# An antibody Fv interface with a DUF503 protein

The target is a DUF503 domain-containing protein from unclassified Candidatus Aminicenantes.

Target sequence: MVIGLLALEIFLPYSQSLKDKRKVLNTLRDRVHSRFNAAFAELDYQDKWQRSRIGIVTLNSQKGVVDQVLQKICRDVEENLEGEIILSEFHYF

Starting Fv: VH: EVQLVESGGGLVQPGGSLKLSCAASGFTFSSYIMNWVRQAPGKGLEWVARIDADGRDSDTYYADSVKDRFTISRDDSKNTAYLQMNNLKTEDTAVYYCARLDYKGKHSFLYWGQGTLVTVSS VL: QTVVTQEPSLTVSPGGTVTLTCGSSTGAITSGHNPNWVQQKPGQAPRGLIGSRNSRISGTPARFSGSLLGGKAALTLSGVQPEDEAEYYCLLRVGYHSVFGGGTKLTVL

Predicted starting complex, target first:
């Protein structure tokens, strides 16, 4: 059994309020939930307008499957986020 | 018209202090990350500091060469970024540029001011 | 810690083609490093030419193009003009820091 965490620090250049950021994060969360078997949460910078740290978690019996899912999620976020990924981290337990 | 005008440069002795200003106009200043970049005479460009655009509690980042001596700040009500430089050394002699981090779609780049000269000399 | 390396100088004839490169001490440069190219002529402030993802900044002549080539960022000038004689800096984003290369002095002879 392998649990995988994808942690992303993201920058949102067009966000001008916490409300703007919440809309972006909700869109990302809904997109991840609809396309992948994964949980999504904001992990840090809740009080920042243009910055967030998000965590995305999945599990499977095989590490290769967990890694493939997290890599696909990371690519999907990069392609669909109106902003950029500053840091990405992959952790396996 | 977007403008960035640096001021506050001058001659200062080693160990002294100086505060630079970057006056901004023609855009919504509070929405933009601001940077300071310097260039010593005859040398290349060196990034110095960055301040985020996150309202009252904007994060700051510094090059190792200036960390703990320089402080970047901003006053969004005055459309101005600042660089407080303490314990100045002769190697801090440079033209200091203010630069706005611009975005167009997913493309990022710097928009540059004209610079202000700081000379640290006995 | 990250060192960004550029050719110290290059020479090209008017009308010629030259490619400037930018390498990172920590490995291959990717689009996530947001490579930027900046031009500076003597006595002038720097001017952005190419933004991240090889985007041409407004006002940049079409003869300038950016690319990723063999793990390096590259700036190619096709049909070089005498006014292109300048110093060219590569700028990379490394986390929350920005790192300039040492610059390439381009001479047009």
């Amino acid at each position: 059994m392998v649990i995988g965490l994808l942690a992303l620090e993201i920058f949102l250049p067009y966000s001008q309020s916490l409300k703007d950021k919440r809309k972006v994060l909700n869109t990302l969360r809904d997109r991840v939930h609809s396309r992948f078997n994964a949980a999504f949460a904001e992990l840090d910078y809740q009080d920042k307008w243009q910055r967030s740290r998000i965590g995305i978690v999945t599990l499977n019996s095989q590490k290769g499957v967990v890694d493939q899912v997290l890599q696909k999620i990371c690519r999907d976020v990069e392609e669909n986020l109106e902003g950029e990924i500053i840091l990405s981290e992959f952790h396996y337990f | 018209e977007v403008q960035l005008v640096e001021s506050g440069g001058g001659l200062v002795q080693p160990g002294g202090s100086l505060k630079l200003s970057c006056a901004a106009s023609g855009f919504t200043f509070s929405s933009y990350i601001m940077n300071w970049v310097r260039q010593a005479p005859g040398k290349g460009l060196e990034w110095v500091a960055r301040i985020d655009a996150d309202g009252r509690d904007s994060d700051t980042y510094y090059a190792d060469s200036v960390k703990d001596r320089f402080t970047i700040s901003r006053d969004d009500s005055k459309n101005t970024a600042y660089l407080q430089m303490n314990n100045l050394k002769t190697e801090d002699t440079a033209v200091y540029y203010c630069a706005r981090l611009d975005y167009k779609g997913k493309h990022s780049f710097l928009y540059w001011g004209q610079g202000t000269l700081v000379t640290v000399s006995s | 810690q990250t060192v960004v390396t550029q050719e110290p100088s290059l020479t090209v004839s008017p009308g010629g083609t030259v490619t400037l490169t930018c390498g990172s001490s920590t490995g291959a440069i990717t689009s996530g490093h947001n490579p930027n190219w900046v031009q500076q002529k003597p006595g002038q402030a720097p001017r952005g030419l190419i933004g991240s993802r090889n985007s041409r900044i407004s006002g940049t002549p079409a003869r300038f193009s950016g690319s990723l080539l063999g793990g390096k960022a590259a700036l190619t000038l096709s049909g070089v003009q005498p006014e292109d004689e300048a110093e060219y800096y590569c700028l990379l984003r490394v986390g929350y820091h920005s790192v300039f290369g040492g610059g390439t002095k381009l001479t047009v002879l």

The starting site spans target strand residues Glu9, Phe11, Arg51, Glu84 and Ile86, loop residues including Pro13, Tyr14 and Gln50, and the helical Glu78. Acidic side chains in the binder's CDR-H2 meet target Lys48 and Arg51, CDR-H3 covers Phe11 and Pro13, and light-chain arginines pair with Glu78 and Glu84.

Binder residues carry the prefix H: (heavy) or L: (light), and target residues have none. Numbering is sequential along each chain. All structures and effects on binding are computed, not measured. Each mutant is built on and compared with the best design so far, called the working design.

## CDR-H2 and the Lys48–Arg51 patch

Following the changes H:aspartate 52 to lysine, H:aspartate 59 to glutamate and L:asparagine 34 to tyrosine, the Fv is predicted to bind much more weakly than the starting design. Beforehand, H:Asp59 forms salt bridges with Lys48 and Arg51, H:Asp52 grazes Arg51, and L:Asn34 hydrogen-bonds to Glu84. The mutant cannot be placed reliably on the target. A lysine beside Arg51 may be repelled, although its effect cannot be separated from the others.

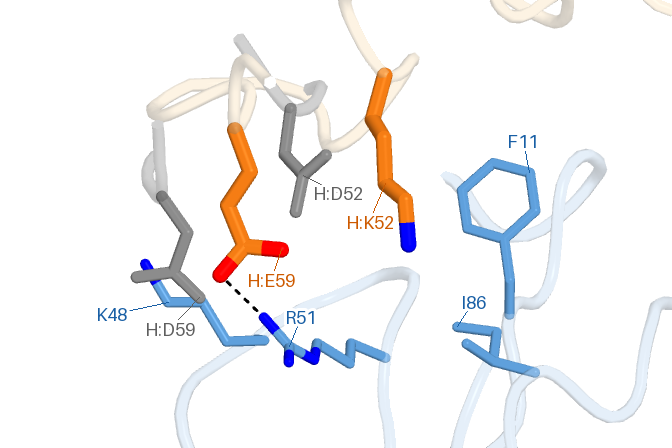
H:aspartate 59 to glutamate and H:aspartate 52 to lysine, with old side chains in gray, new ones in orange, and target Phe11, Lys48, Arg51 and Ile86 in blue. In every panel, a dashed line is a polar contact in that particular model; a bond that most other predictions lack is treated as absent in the text.

Carrying H:serine 31 to tyrosine, H:glycine 55 to valine, H:aspartate 59 to glutamate and H:lysine 104 to leucine, the Fv is expected to be a far weaker binder than the working design. H:Ser31 originally hydrogen-bonds to Gln16 and, through its backbone, to Gln50, while H:Gly55 and H:Lys104 skim Trp49 and Tyr14, respectively. No dependable complex emerges. Added bulk may crowd the site, or the longer H:Glu59 may misalign the salt bridges.

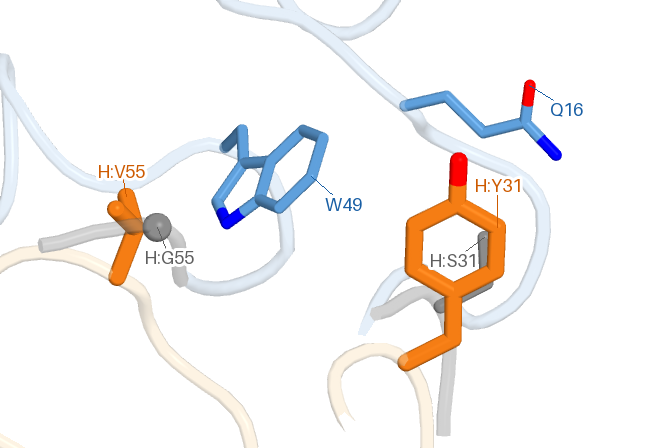
H:serine 31 to tyrosine and H:glycine 55 to valine, with target Gln16 and Trp49.

## The surface around Phe11 and Glu84

The predicted effect of H:isoleucine 33 to valine, L:serine 31 to tyrosine, L:histidine 33 to asparagine and L:isoleucine 57 to valine is an improvement in binding. H:Val33 rests against Phe11 as the isoleucine does, and the H:Ala53 backbone gains a hydrogen bond to Gln50. L:Ser31 only brushes Glu78, and none of the new light-chain residues makes a persistent contact. The smaller valine may let CDR-H2 settle closer, but the contacts do not single out a cause. All four changes enter the working design.

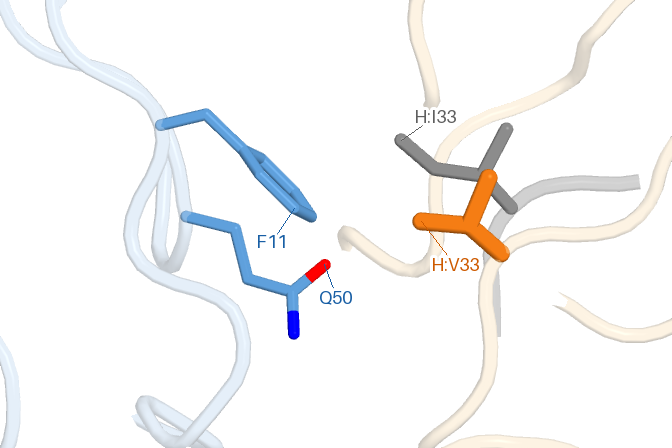
H:isoleucine 33 to valine, with target Phe11 and Gln50.

Following H:arginine 50 to tyrosine, H:lysine 104 to arginine and L:asparagine 34 to leucine, modelled binding is much weaker. The original heavy-chain residues make only glancing contact with Phe11 and Tyr14, whereas L:Asn34 hydrogen-bonds to Glu84. Leucine cannot supply that bond and may leave the carboxylate against a nonpolar surface, though the mutant's placement is too uncertain to confirm this.

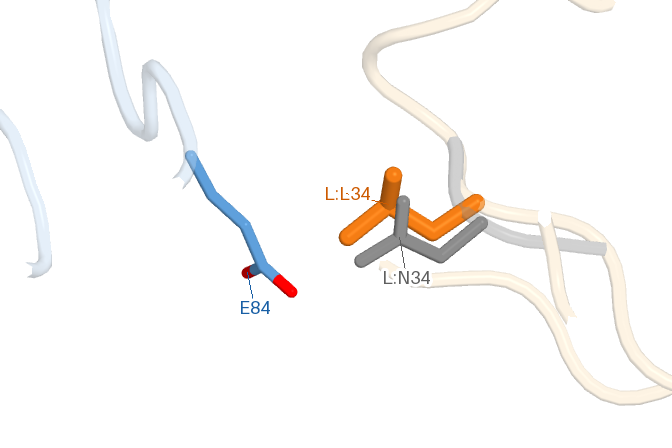
L:asparagine 34 to leucine, overlaid on the earlier pose beside target Glu84.

Carrying H:aspartate 54 to valine, H:tyrosine 103 to leucine and L:tyrosine 96 to arginine, the Fv is predicted to be a much weaker binder. In the working design, H:Asp54 hydrogen-bonds to the backbone of Trp49 and Gln50. H:Tyr103 lies across Phe11, Pro13 and Tyr14 and bonds to Glu84, while L:Tyr96 bonds to Glu9 and Arg51 and covers Ile86 and Leu87. The mutant has no well-defined binding mode, plausibly because it gives up both rings and their polar bonds while putting a positive charge near Arg51.

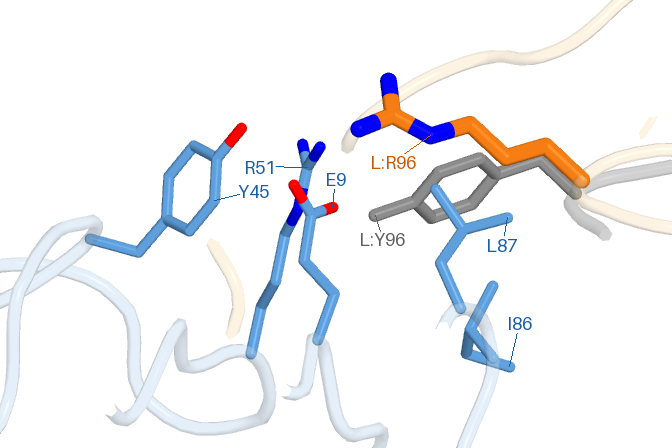
L:tyrosine 96 to arginine, overlaid on the earlier pose with target Glu9, Tyr45, Arg51, Ile86 and Leu87.

## The heavy-chain loops facing Glu78 and Ile86

The computed effect of H:aspartate 52 to leucine, H:arginine 56 to lysine and H:leucine 101 to arginine is an improvement in binding. Where H:Leu101 only grazes Phe11, H:Arg101 forms a salt bridge with Glu78 and lies against Glu84. H:Leu52 reaches Ile86, whereas the aspartate has no lasting partner, and H:Lys56 stays off the target like its predecessor. The gain probably reflects a cation meeting an acidic patch together with new hydrophobic packing.

The Fv also shifts. It loses the hydrogen bonds from H:Ser31 to Gln16 and from H:Ala53 to Gln50, as well as the packing of H:Asp54 against Lys48. In exchange, H:Ala53 meets Phe11, and L:Thr30 and the L:Tyr31 backbone engage Gln71 on the helix. All three changes are kept.

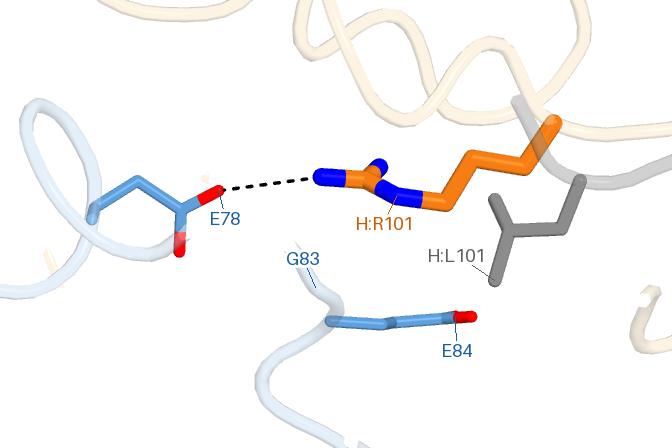
H:leucine 101 to arginine near target Glu78, Gly83 and Glu84, with the old binder overlaid on the new pose.

Following H:histidine 107 to valine and L:histidine 97 to asparagine, the Fv is predicted to bind more strongly. Neither position contacts the target consistently before or after, and H:Tyr103 loses its packing against Glu84, so the contacts do not explain the gain. Both changes join the working design.

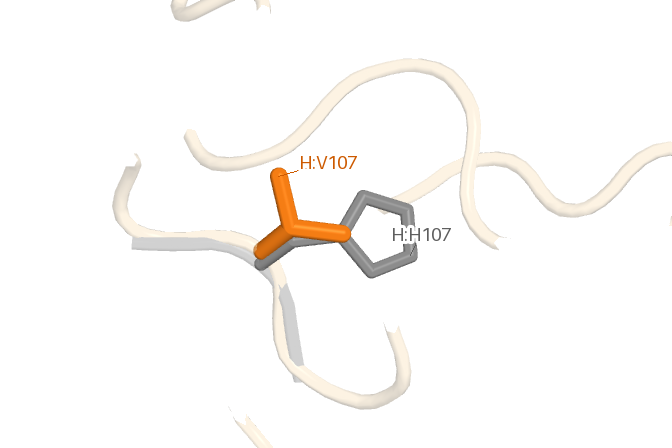
H:histidine 107 to valine, with no target residue near enough to draw.

Carrying H:arginine 101 to leucine and H:valine 107 to lysine, the Fv is expected to be a far weaker binder. The restored leucine merely skims Phe11 and Glu84, with no bridge to Glu78, and H:Lys107 finds no stable partner. The Fv moves, regaining bonds from H:Asp57 to Lys48 and from H:Tyr103 to Glu84, but H:Leu52 leaves Ile86, H:Lys106 releases the Leu81 backbone, and L:Thr30 leaves Gln71. This suggests that H:Arg101 helps hold the newer orientation, although the lysine may share responsibility for the loss.

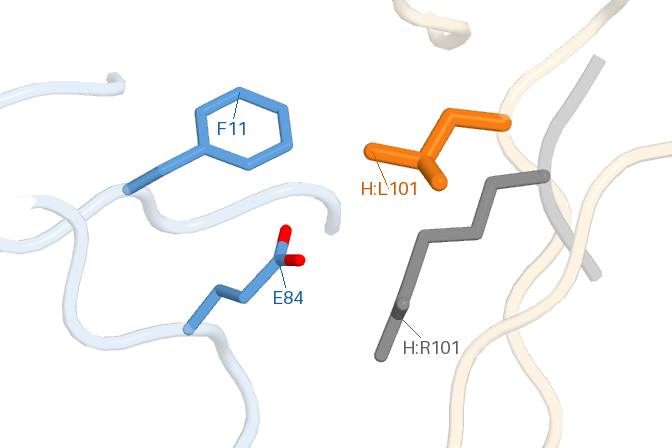
H:arginine 101 to leucine near target Phe11 and Glu84, with the old binder overlaid on the new pose.

## Aromatic and aliphatic contacts along the strands

The predicted effect of H:tyrosine 103 to threonine, L:tyrosine 31 to arginine and L:tyrosine 96 to phenylalanine is a large reduction in binding. By now L:Tyr31 lies along Gln71, Cys74 and Arg75 and hydrogen-bonds to Arg75, so an arginine here would face a like charge. Threonine offers less surface to Phe11 and Pro13, and phenylalanine lacks the hydroxyl that bonds to Glu9. These remain inferences, since the mutant yields no trustworthy complex.

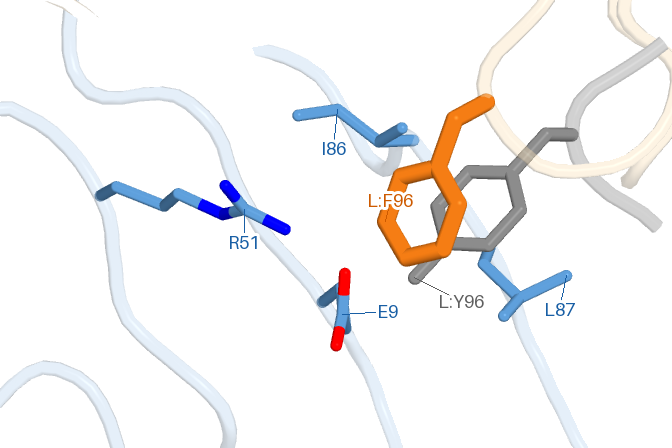
L:tyrosine 96 to phenylalanine, with target Glu9, Arg51, Ile86 and Leu87.

Following H:arginine 101 to valine and H:tyrosine 103 to phenylalanine, computed binding is much weaker, and the orientation of the Fv is unresolved. Phenylalanine keeps a ring that could cover Phe11 and Pro13, but valine can neither pair with Glu78 nor match the arginine's reach along Glu84. Loss of the arginine is therefore the likelier cause, though it is not tested alone.

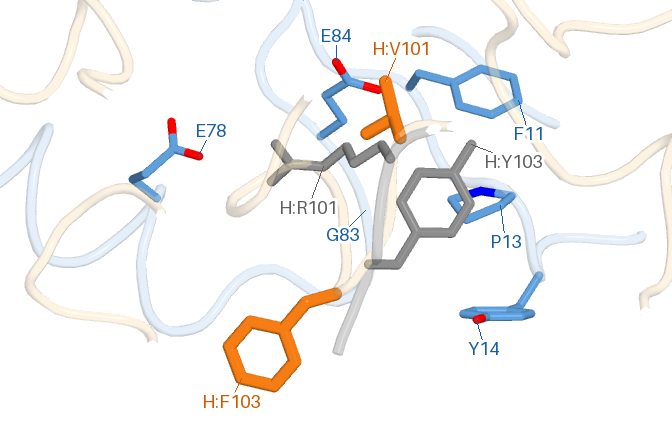
H:tyrosine 103 to phenylalanine and H:arginine 101 to valine, overlaid on the earlier pose with target Phe11, Pro13, Glu78 and Glu84.

Carrying H:tyrosine 32 to isoleucine, H:leucine 52 to glutamate and L:threonine 30 to serine, the Fv is modelled as a much weaker binder. H:Ile32 trades a marginal contact with Tyr14 for one with Pro13. H:Glu52 only skirts Ile86, Phe11 and Arg51, and L:Ser30 scarcely reaches Gln71. L:Tyr31 also lets go of Gln71, and L:Arg93 switches its salt bridge from Glu78 to Glu84. A charge beside Ile86 and a missing methyl group beside Gln71 may together loosen the hold on strand and helix.

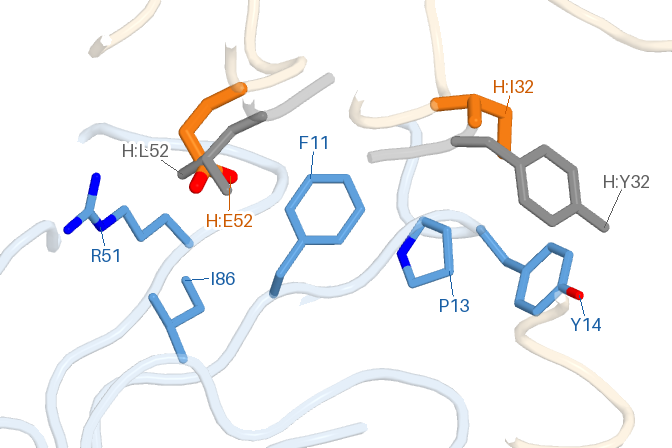
H:leucine 52 to glutamate and H:tyrosine 32 to isoleucine, with target Phe11, Pro13, Tyr14, Arg51 and Ile86.

The expected effect of H:arginine 101 to histidine, H:tyrosine 103 to asparagine and L:threonine 30 to histidine is a large drop in binding. H:His101 hydrogen-bonds to Glu84 instead of bridging to Glu78, and H:Asn103 keeps Pro13 but loses Phe11. L:His30 touches Gln71 and Phe90, yet L:Tyr31 parts from Gln71 and H:Leu52 from Ile86. New links from L:Ser52 to Glu78 and from L:Arg93 to Glu84 apparently cannot replace the lost salt bridge and packing.

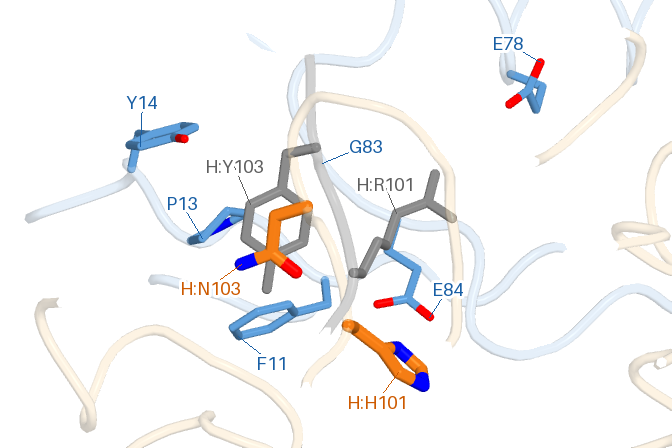
H:tyrosine 103 to asparagine and H:arginine 101 to histidine, with target Phe11, Pro13, Glu78 and Glu84.

## The light chain and the Gln71–Glu78 helix

Following H:serine 31 to valine, L:tyrosine 31 to aspartate, L:serine 52 to lysine and L:arginine 93 to phenylalanine, the Fv is predicted to bind far more weakly. Both serines are peripheral in the working design. L:Arg93, however, pairs with Glu78 and bonds to the Ile85 backbone, and L:Tyr31 covers the helix. No reliable structure results. Phenylalanine cannot reproduce the arginine's polar interactions, and aspartate offers little packing surface, so either could contribute.

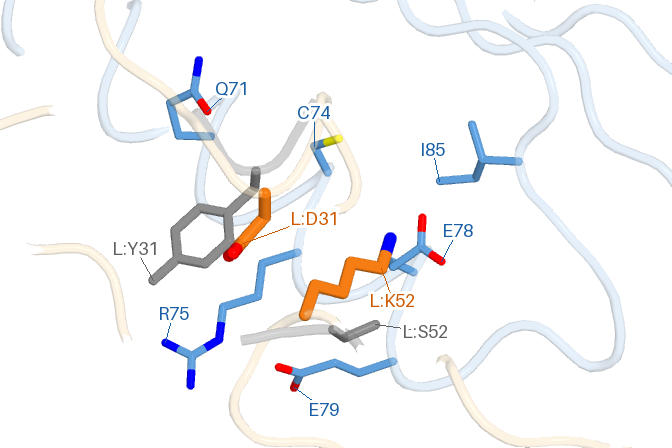
L:tyrosine 31 to aspartate and L:serine 52 to lysine, overlaid on the earlier pose with target Gln71, Cys74, Arg75 and Glu78.

Carrying L:tyrosine 31 to serine and L:tyrosine 96 to phenylalanine, the Fv is expected to be a weaker binder. L:Ser31 hydrogen-bonds to Gln71 and still touches Cys74 and Arg75, but lacks the tyrosine's bond to Arg75. L:Phe96 sits against Glu9, Ile86 and Leu87 without bonding to Glu9, and H:Tyr103 regains contact with Glu84. Most packing survives, which may explain why the penalty is milder than in the preceding mutant.

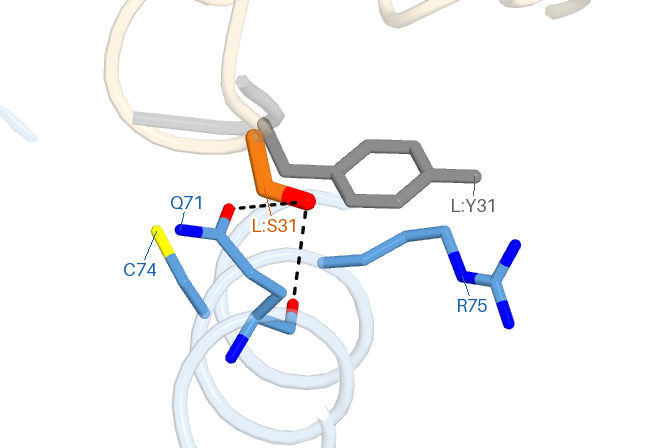
L:tyrosine 31 to serine, with target Gln71, Cys74 and Arg75.

The modelled effect of H:leucine 52 to glycine and L:threonine 30 to alanine is a large reduction in binding. Glycine gives up the contact with Ile86, and alanine only brushes Gln71. H:Tyr61 also loses its hydrogen bond to Arg51, while L:Ser52 comes against Glu78. Both changes remove side-chain volume, suggesting that filling space matters at one or both positions.

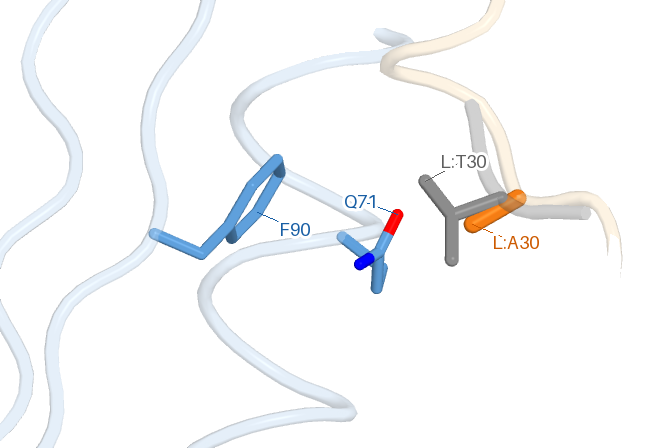
L:threonine 30 to alanine, with target Gln71 and Phe90.

## CDR-L3 and CDR-H2 around Glu9 and Arg51

Following H:aspartate 54 to threonine and L:tyrosine 96 to asparagine, predicted binding is much weaker. In the working design, H:Asp54 lies against Phe11, and L:Tyr96 spans Glu9 and Leu87. Asparagine is probably too short to bond to Glu9 while covering Leu87, and a branched threonine may disturb CDR-H2. The mutant's placement is too doubtful to distinguish these possibilities.

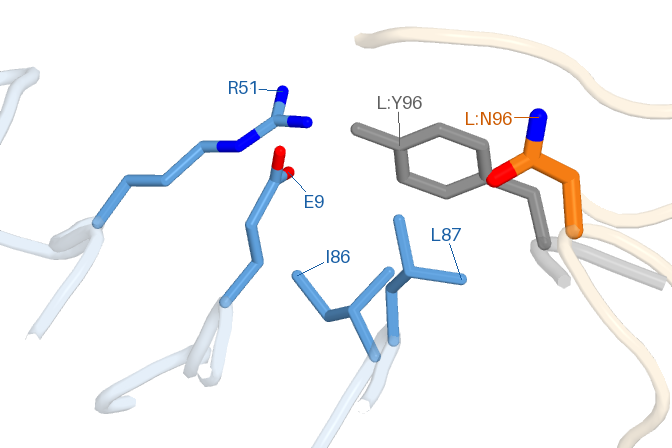
L:tyrosine 96 to asparagine, with target Glu9, Arg51, Ile86 and Leu87.

Carrying H:aspartate 59 to methionine, L:glycine 32 to phenylalanine and L:tyrosine 96 to methionine, the Fv is computed to be a far weaker binder. Each change exchanges a polar bond for packing. H:Met59 touches Tyr45, Lys48 and Arg51 without the salt bridge to Arg51. L:Phe32 meets Glu78 and Ile85 but lacks the glycine's backbone bond to Ser88, and L:Met96 leaves Glu9 for Phe11, Arg51 and Ile86. The Fv shifts back toward Gln16 and Gln50, separating H:Leu52 from Ile86 and H:Ala53 from Phe11. Nonpolar bulk appears a poor substitute at these polar positions.

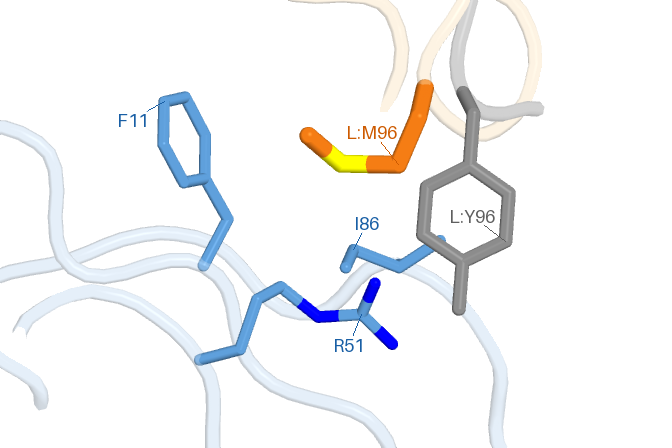
L:tyrosine 96 to methionine near target Phe11, Arg51 and Ile86, with the old binder overlaid on the new pose.

## The complete interface

The best design is the seventh mutant, which has a confidently modelled interface and is predicted to bind far more strongly than the start. It carries H:Val33, H:Leu52, H:Lys56, H:Arg101, H:Val107, L:Tyr31, L:Asn33, L:Val57 and L:Asn97.

Final Fv: VH: EVQLVESGGGLVQPGGSLKLSCAASGFTFSSYVMNWVRQAPGKGLEWVARILADGKDSDTYYADSVKDRFTISRDDSKNTAYLQMNNLKTEDTAVYYCARRDYKGKVSFLYWGQGTLVTVSS VL: QTVVTQEPSLTVSPGGTVTLTCGSSTGAITYGNNPNWVQQKPGQAPRGLIGSRNSRVSGTPARFSGSLLGGKAALTLSGVQPEDEAEYYCLLRVGYNSVFGGGTKLTVL

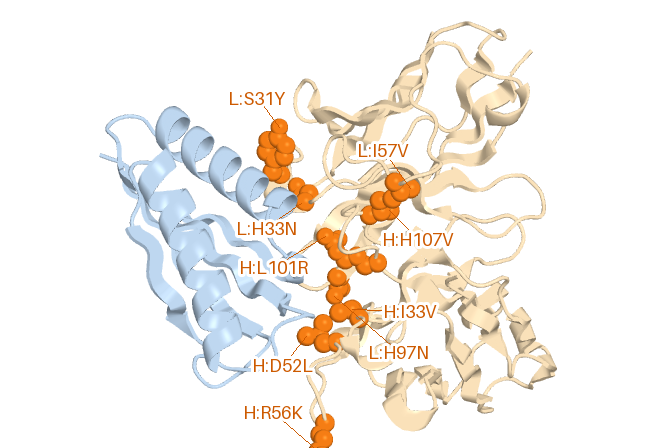
The final complex, with the target in pale blue, the binder in pale orange and side chains that differ from the start as orange spheres.

Because every mutant combines changes, preferences at single positions are inferred. The predictions favor hydrophobic cover for Phe11, Pro13 and Ile86, supplied by a ring at H:103, an aliphatic side chain at H:52 and compact residues at H:33 and H:53. Around this patch they favor complementary charges, with arginines at H:101 and L:93 for Glu78, and aspartate at H:59, supported by H:Tyr61, for Arg51. Tyrosines at L:31 and L:96 combine packing with hydrogen bonds to Arg75 and Glu9, respectively, while threonine at L:30 fits against Gln71 and glycine at L:32 bonds to Ser88.

The predictions disfavor combinations that put a charge or glycine at H:52, replace either arginine facing Glu78, shrink the interface tyrosines or L:Thr30, or trade well-placed polar bonds for nonpolar bulk.